Q: The target is capsule biosynthesis phosphatase: MTLIAIDFDKTLTDDSGDPYKAGGETPDEEMVEFVRSLKEDLNYDIIVWTARPWSHAGHIAGLLTMWGVPYNGLKCEKGGAEVYVDDRAVNHNHPDWQSRVISLADNDNHDPNQRVLGEYEERDGRVPNDD

The starting minibinder is: SWKYPNPYKVSKMSEDELKKLSINQLKYVIRFANKYMKLAVILIKMAKKILKETDDEDEKENSEGLIKQLKVFYDNLDKTYDTAKEVLEEKEAQ

A model of the two together, with the target as the first chain:
Amino acid sequence: MTLIAIDFDKTLTDDSGDPYKAGGETPDEEMVEFVRSLKEDLNYDIIVWTARPWSHAGHIAGLLTMWGVPYNGLKCEKGGAEVYVDDRAVNHNHPDWQSRVISLADNDNHDPNQRVLGEYEERDGRVPNDD
Amino acid sequence: SWKYPNPYKVSKMSEDELKKLSINQLKYVIRFANKYMKLAVILIKMAKKILKETDDEDEKENSEGLIKQLKVFYDNLDKTYDTAKEVLEEKEAQ
């Protein structure tokens, strides 16, 4: 089983909203569609996690439902940091970030020795679309 | 190729975008919009219950914000539903 944690603010939300105004959140549509592909097409498990307090949990769940984000769980109060140093992290502003997510997810599902899936990132049809 | 649109995208579809859809895709959009309008009503009822029962000011503010967004979402889906039905009727009459 492969679990992917997806951040909420500035990851599932875009930068066009006011992060301090309740009800002002708007989705990053590319990220929403990617998460749909991860769960619905690639059958990965998804946890949405956030530094926001648990008092926001109902609000976040409502937004995720309204945006159509599929997920298995929600974790509030993930513990914020100024910088994360981690071998399992992907910055979604990085070029080829979607391929990097899939590469890390497939490596977790396979022998961590390396028939590594850097070559996997651009396999034809590996992130299915519905054509 | 057409992938099933998420409900947020459906709520924002323009008439021009709807006119590009096939009859079967329009039928799907109509059913999908109706489904999410019903779900939006349920979510509004749940958020109103939280708003009434909570003594946490942060949760009150978030519930009020969510209700406002869900009402807009519902109204947008209602518009999409009506427009998609009109477009479907026009295509079927051709």

A: All structures and outcomes here are computed, not measured.

Q: Does changing binder Lys3 to Arg and Tyr8 to Ile weaken predicted binding?

A: Yes, it does. Lys3 originally forms a salt bridge with target Asp41, while Tyr8 rests against target Pro27, Glu29 and Trp67. The variant has no reliable pose, so its contacts cannot explain the loss.

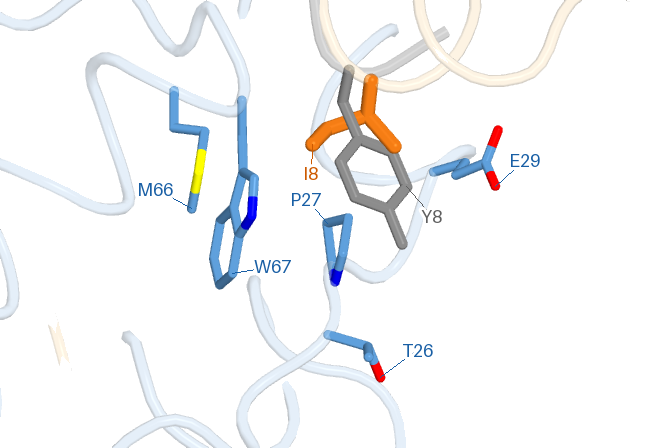
Tyr8 to Ile, overlaid on the earlier pose, with the old side chain gray, the new orange, and target residues including Pro27 and Trp67 blue. Throughout, dashed lines are the polar contacts of just the one model drawn; the description keeps to bonds found in a majority of the models.

Q: Judge the Leu43 to Arg, Phe73 to Met variant: does modelled binding drop?

A: Yes, sharply. In the starting design, Leu43 touches target Thr65 and Phe73 touches target Met66. The new contacts are uncertain, but adding charge and removing a ring may spoil nonpolar packing.

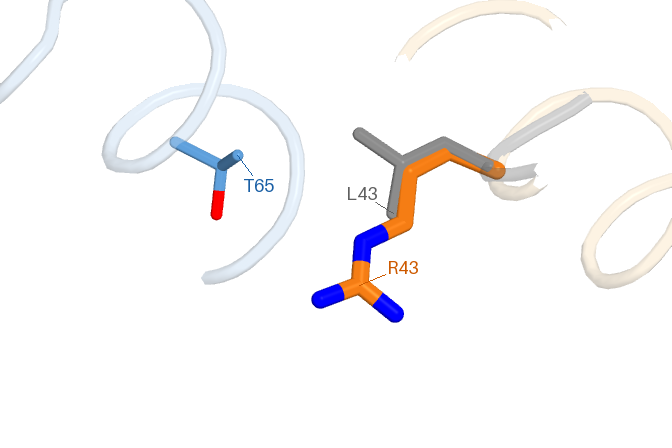
Leu43 to Arg beside target Thr65, overlaid on the earlier pose.

Q: Would Pro5 to Gly with Asp58 to Glu mature affinity?

A: No, predicted affinity erodes. Pro5 only grazes target Arg36, as Asp58 does target Ser55 and His56. With no dependable pose for the variant, the cause is unclear.

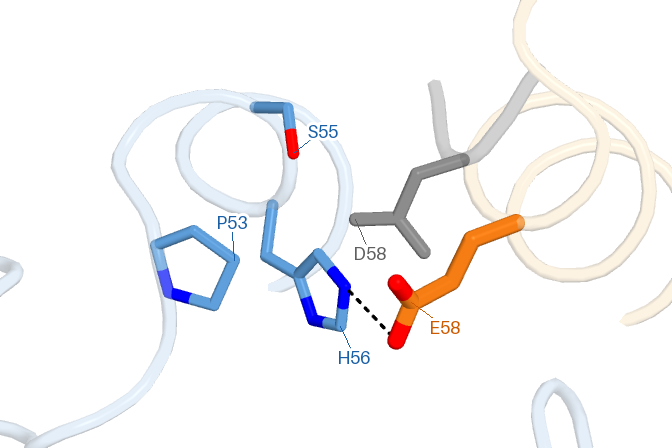
Asp58 to Glu near target Pro53, Ser55 and His56.

Q: What is the predicted effect of Lys3 to Arg with Tyr8 to Ser?

A: Strongly negative. This variant cannot be placed reliably either, but it differs from the first only at position 8. Serine fares worse than isoleucine, perhaps because it offers even less nonpolar surface to target Pro27 and Trp67.

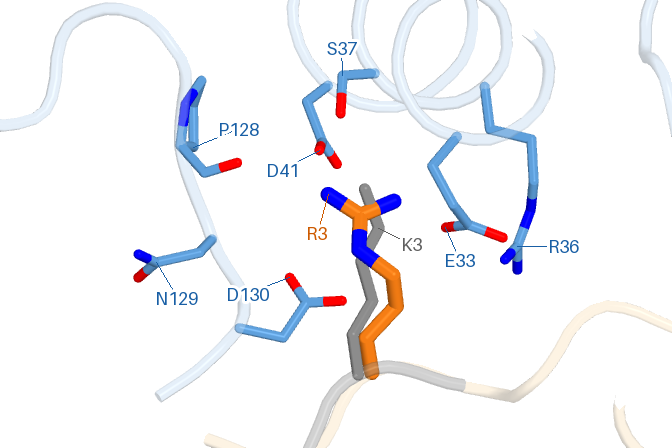
Lys3 to Arg near target Arg36 and Asp41, overlaid on the earlier pose.

Q: True or false: Gly65 to Ala would cost some binding.

A: False; predicted binding rises greatly, making this variant the incumbent. Glycine skims target Ala22, Gly23 and His59, whereas alanine sits against Ala22. Binder Asn62 and Gln69 also gain hydrogen bonds to target His59, and binder Asp58 settles against target Ser55. The added methyl probably fills a gap and steadies the binder's fourth helix.

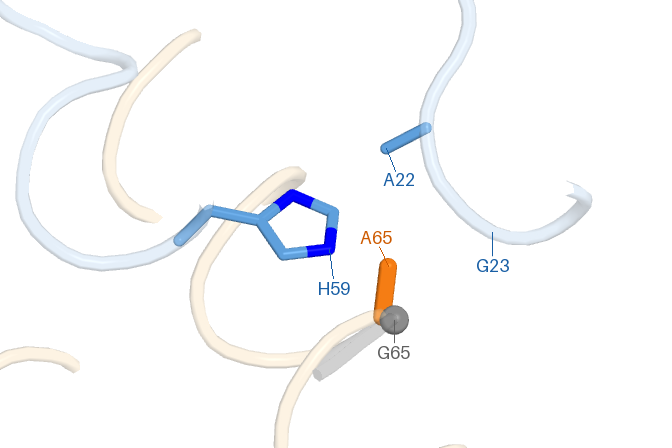
Gly65 to Ala beside target Ala22, Gly23 and His59.

Q: Does adding Lys3 to Arg and Tyr4 to Pro weaken binding?

A: No, it strengthens predicted binding, and both join the incumbent. Arg3 forms salt bridges with target Glu40 as well as Asp41, despite the target's positive Arg36 nearby. Pro4 keeps the backbone hydrogen bond to that Arg36 and may stiffen the binder's loop. Neither substitution can take sole credit.

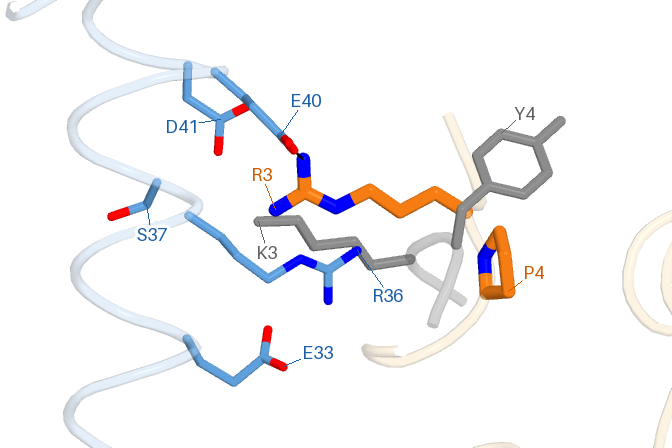
Lys3 to Arg and Tyr4 to Pro near target Arg36, Glu40 and Asp41.

Q: Judge Tyr8 to Lys with Lys9 to Gln: does computed binding drop?

A: Yes, steeply. Lys8 still reaches target Pro27 and Trp67 and adds a salt bridge to Glu29, while position 9 stays peripheral. However, binder Pro7 loses target Trp67, and binder Arg3 loses target Glu40. Every variant replacing Tyr8 has suffered, suggesting that its ring helps seat the first helix.

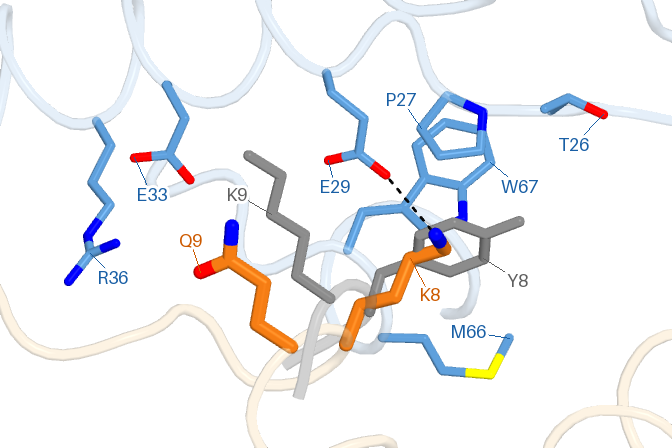
Tyr8 to Lys and Lys9 to Gln near target Pro27, Glu29 and Trp67.

Q: Would Glu59 to Ser with Gln69 to Arg count as affinity-maturing?

A: No, expected affinity erodes badly. Binder position 59 hardly meets the target either way. Gln69 hydrogen-bonds to target Glu25, His59 and the Gly23 backbone, and touches Met66. Arginine gains a salt bridge to Glu25 but gives up His59 and Met66, so fit may matter more than charge here.

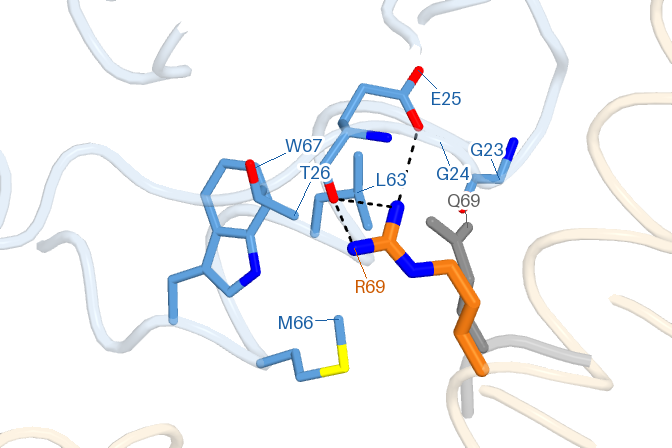
Gln69 to Arg near target Gly23, Glu25 and Met66.

Q: What do Asp58 to Asn and Phe73 to Leu do to binding?

A: The predicted effect is very negative. In the incumbent, Asp58 hydrogen-bonds to target Ser55 and His56, and Phe73 leans on target Met66. No trustworthy pose emerges, as with the earlier Phe73 replacement. That hints the ring matters, though neither variant isolates it.

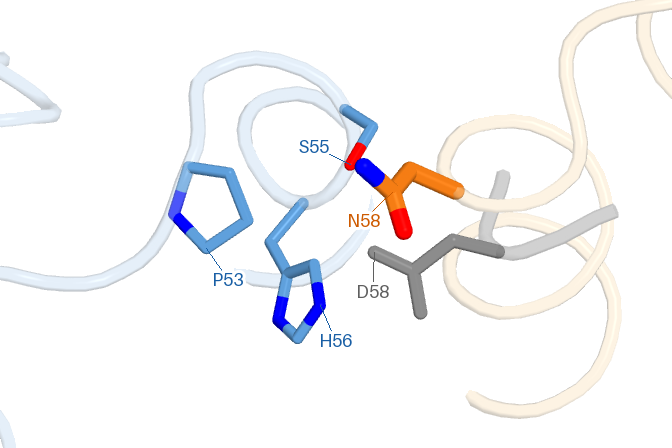
Asp58 to Asn near target Ser55 and His56, overlaid on the earlier pose.

Q: True or false: Asn6 to Ala with Ala65 to Arg would cost binding.

A: False; modelled binding is retained, and the incumbent stays. Ala6 loses asparagine's hydrogen bonds to target Glu29 and Glu33. Arg65 trades contact with target Ala22 for a salt bridge to Glu25 and a hydrogen bond to His59. The effects may cancel, or both may be small.

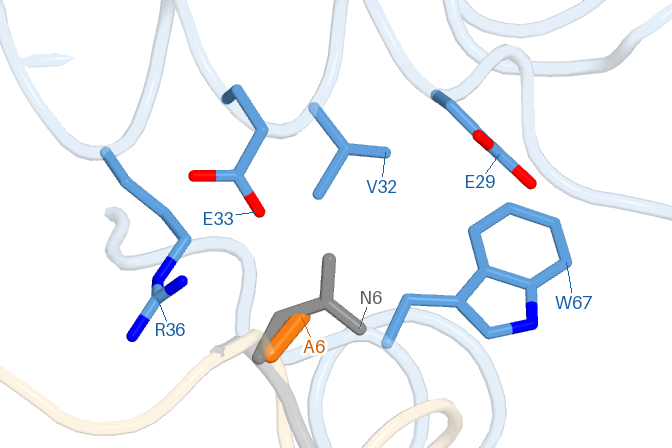
Asn6 to Ala near target Glu29, Glu33 and Arg36.

Q: Does Glu59 to Asp with Glu61 to Leu weaken binding?

A: Yes, the predicted loss is large. Binder position 59 remains marginal, while Leu61 largely loses glutamate's contact with target Ala22. Binder Asp58 also loses its hydrogen bonds to target Ser55 and His56, suggesting that this stretch of helix sits less well.

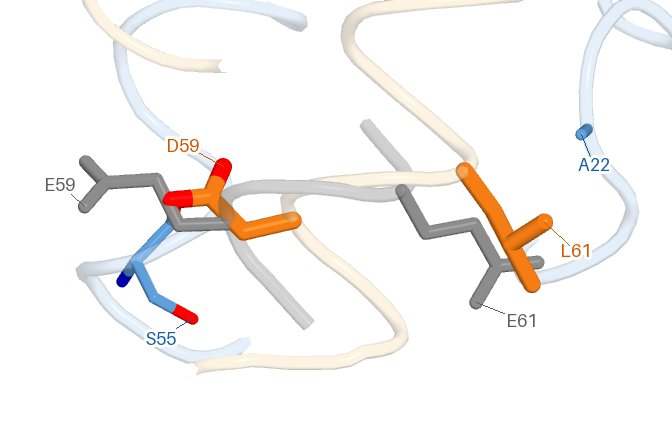
Glu61 to Leu and Glu59 to Asp near target Ala22 and Ser55.

Q: Judge Tyr36 to Phe with Glu59 to Trp: does predicted binding drop?

A: Yes, it drops a long way. Both original residues scarcely reach the target. Phe36 now meets target Thr65, and Trp59 meets target Tyr20, His56 and His59. But the pose shifts, separating binder Tyr8 from target Pro27, so the added bulk may displace more useful contacts.

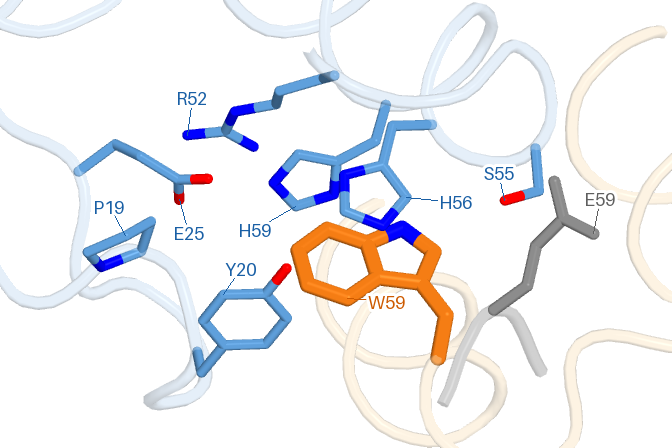
Glu59 to Trp near target Tyr20, His56 and His59, with the old binder overlaid on the new pose.

Q: Would Ile50 to Thr with Leu70 to Gly mature affinity?

A: Yes, computed affinity improves, and both enter the incumbent. Position 50 has no lasting target contact, and Gly70 gives up most of leucine's contact with target Met66. Meanwhile, binder Tyr8 regains target Glu29 and binder Leu43 reaches target Gly62. Less bulk may let neighbours settle, but the contacts do not fully explain the gain.

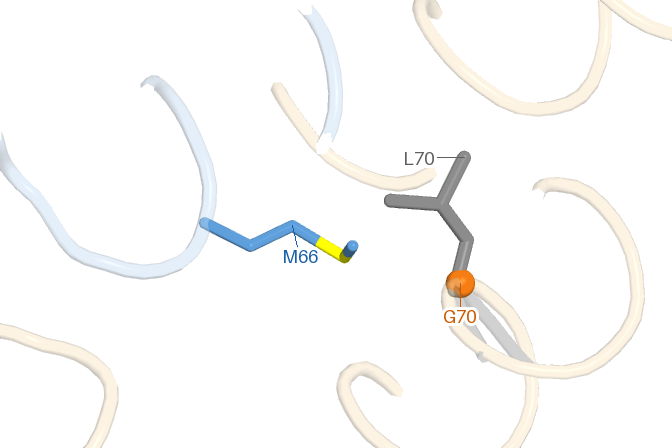
Leu70 to Gly beside target Met66, with the old binder overlaid on the new pose.

Q: What is the expected effect of Arg3 to Tyr with Asn6 to Ala?

A: Heavily negative. Tyr3 loses the salt bridges to target Glu40 and Asp41, and Ala6 lets go of target Val32 and Glu33. Since Ala6 is tolerated in an earlier variant, losing Arg3 seems the likelier cause, although Arg65 may compensate there.

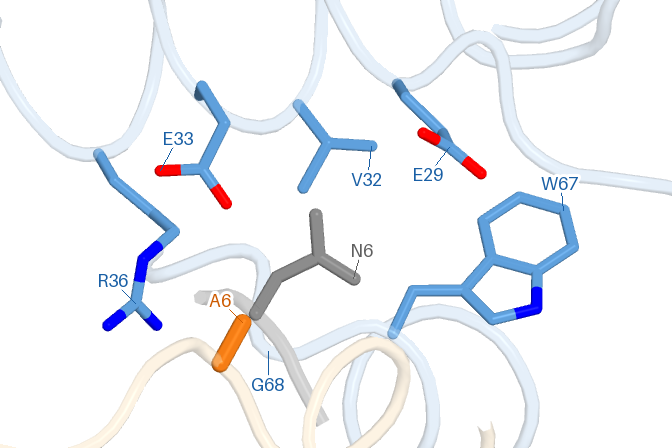
Asn6 to Ala near target Val32, Glu33 and Arg36.

Q: True or false: Lys9 to Arg would cost binding.

A: False; predicted binding holds about level, so the incumbent keeps lysine. Arginine turns a glancing contact with target Glu29 into a salt bridge, which may add little because water competes for both charges.

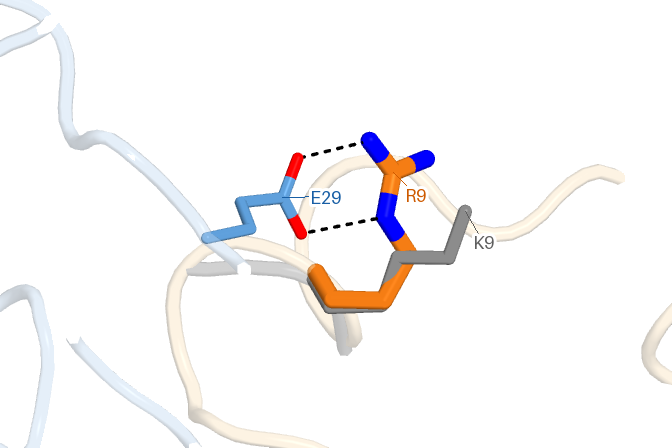
Lys9 to Arg beside target Glu29.

Q: Does Arg3 to Val with Asn6 to His weaken modelled binding?

A: Yes, greatly. His6 stays against target Val32 and Arg36 and hydrogen-bonds to Glu29 instead of Glu33. Val3 makes no steady contact, again pointing to the lost salt bridges, though histidine may share the blame.

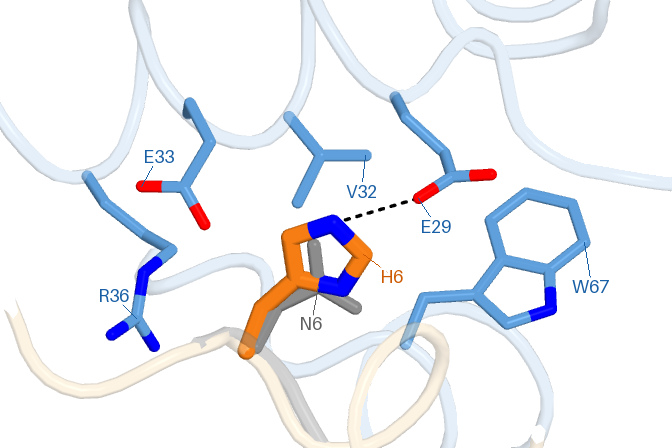
Asn6 to His near target Glu29, Val32, Glu33 and Arg36.

Q: Which design ranks best overall?

A: The incumbent carrying Lys3 to Arg, Tyr4 to Pro, Ile50 to Thr, Gly65 to Ala and Leu70 to Gly. It has a confidently modelled interface and is predicted to bind far better than the start.

Its sequence is: SWRPPNPYKVSKMSEDELKKLSINQLKYVIRFANKYMKLAVILIKMAKKTLKETDDEDEKENSEALIKQGKVFYDNLDKTYDTAKEVLEEKEAQ

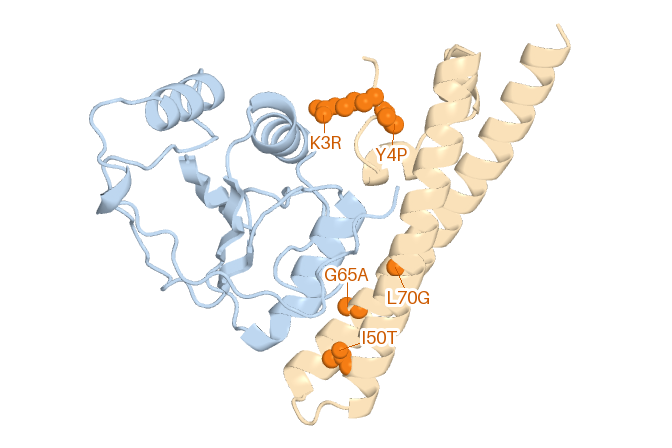
The final complex, with the target pale blue, the binder pale orange and side chains differing from the start as orange spheres.

Q: What does this target want from a binder?

A: Near the binder's N-terminus, the predictions favor a positive side chain at position 3 facing target Glu40 and Asp41, best seen as Arg3 alongside Pro4. They also favor aromatic Tyr8 against target Pro27 and Trp67.

Along the binder's fourth helix, the clearest preference is alanine over glycine at position 65, beside target Ala22. The favored design keeps binder Asp58, Asn62 and Gln69 for hydrogen bonds, Glu61 against target Ala22, and nonpolar Phe73 against target Met66, with the third helix's Leu43 against target Thr65.

Mostly from paired substitutions, the predictions discourage removing those rings or the charge at position 3, and placing tryptophan at binder position 59 or arginine at 43 or 69. An extra salt bridge alone does not promise better predicted binding.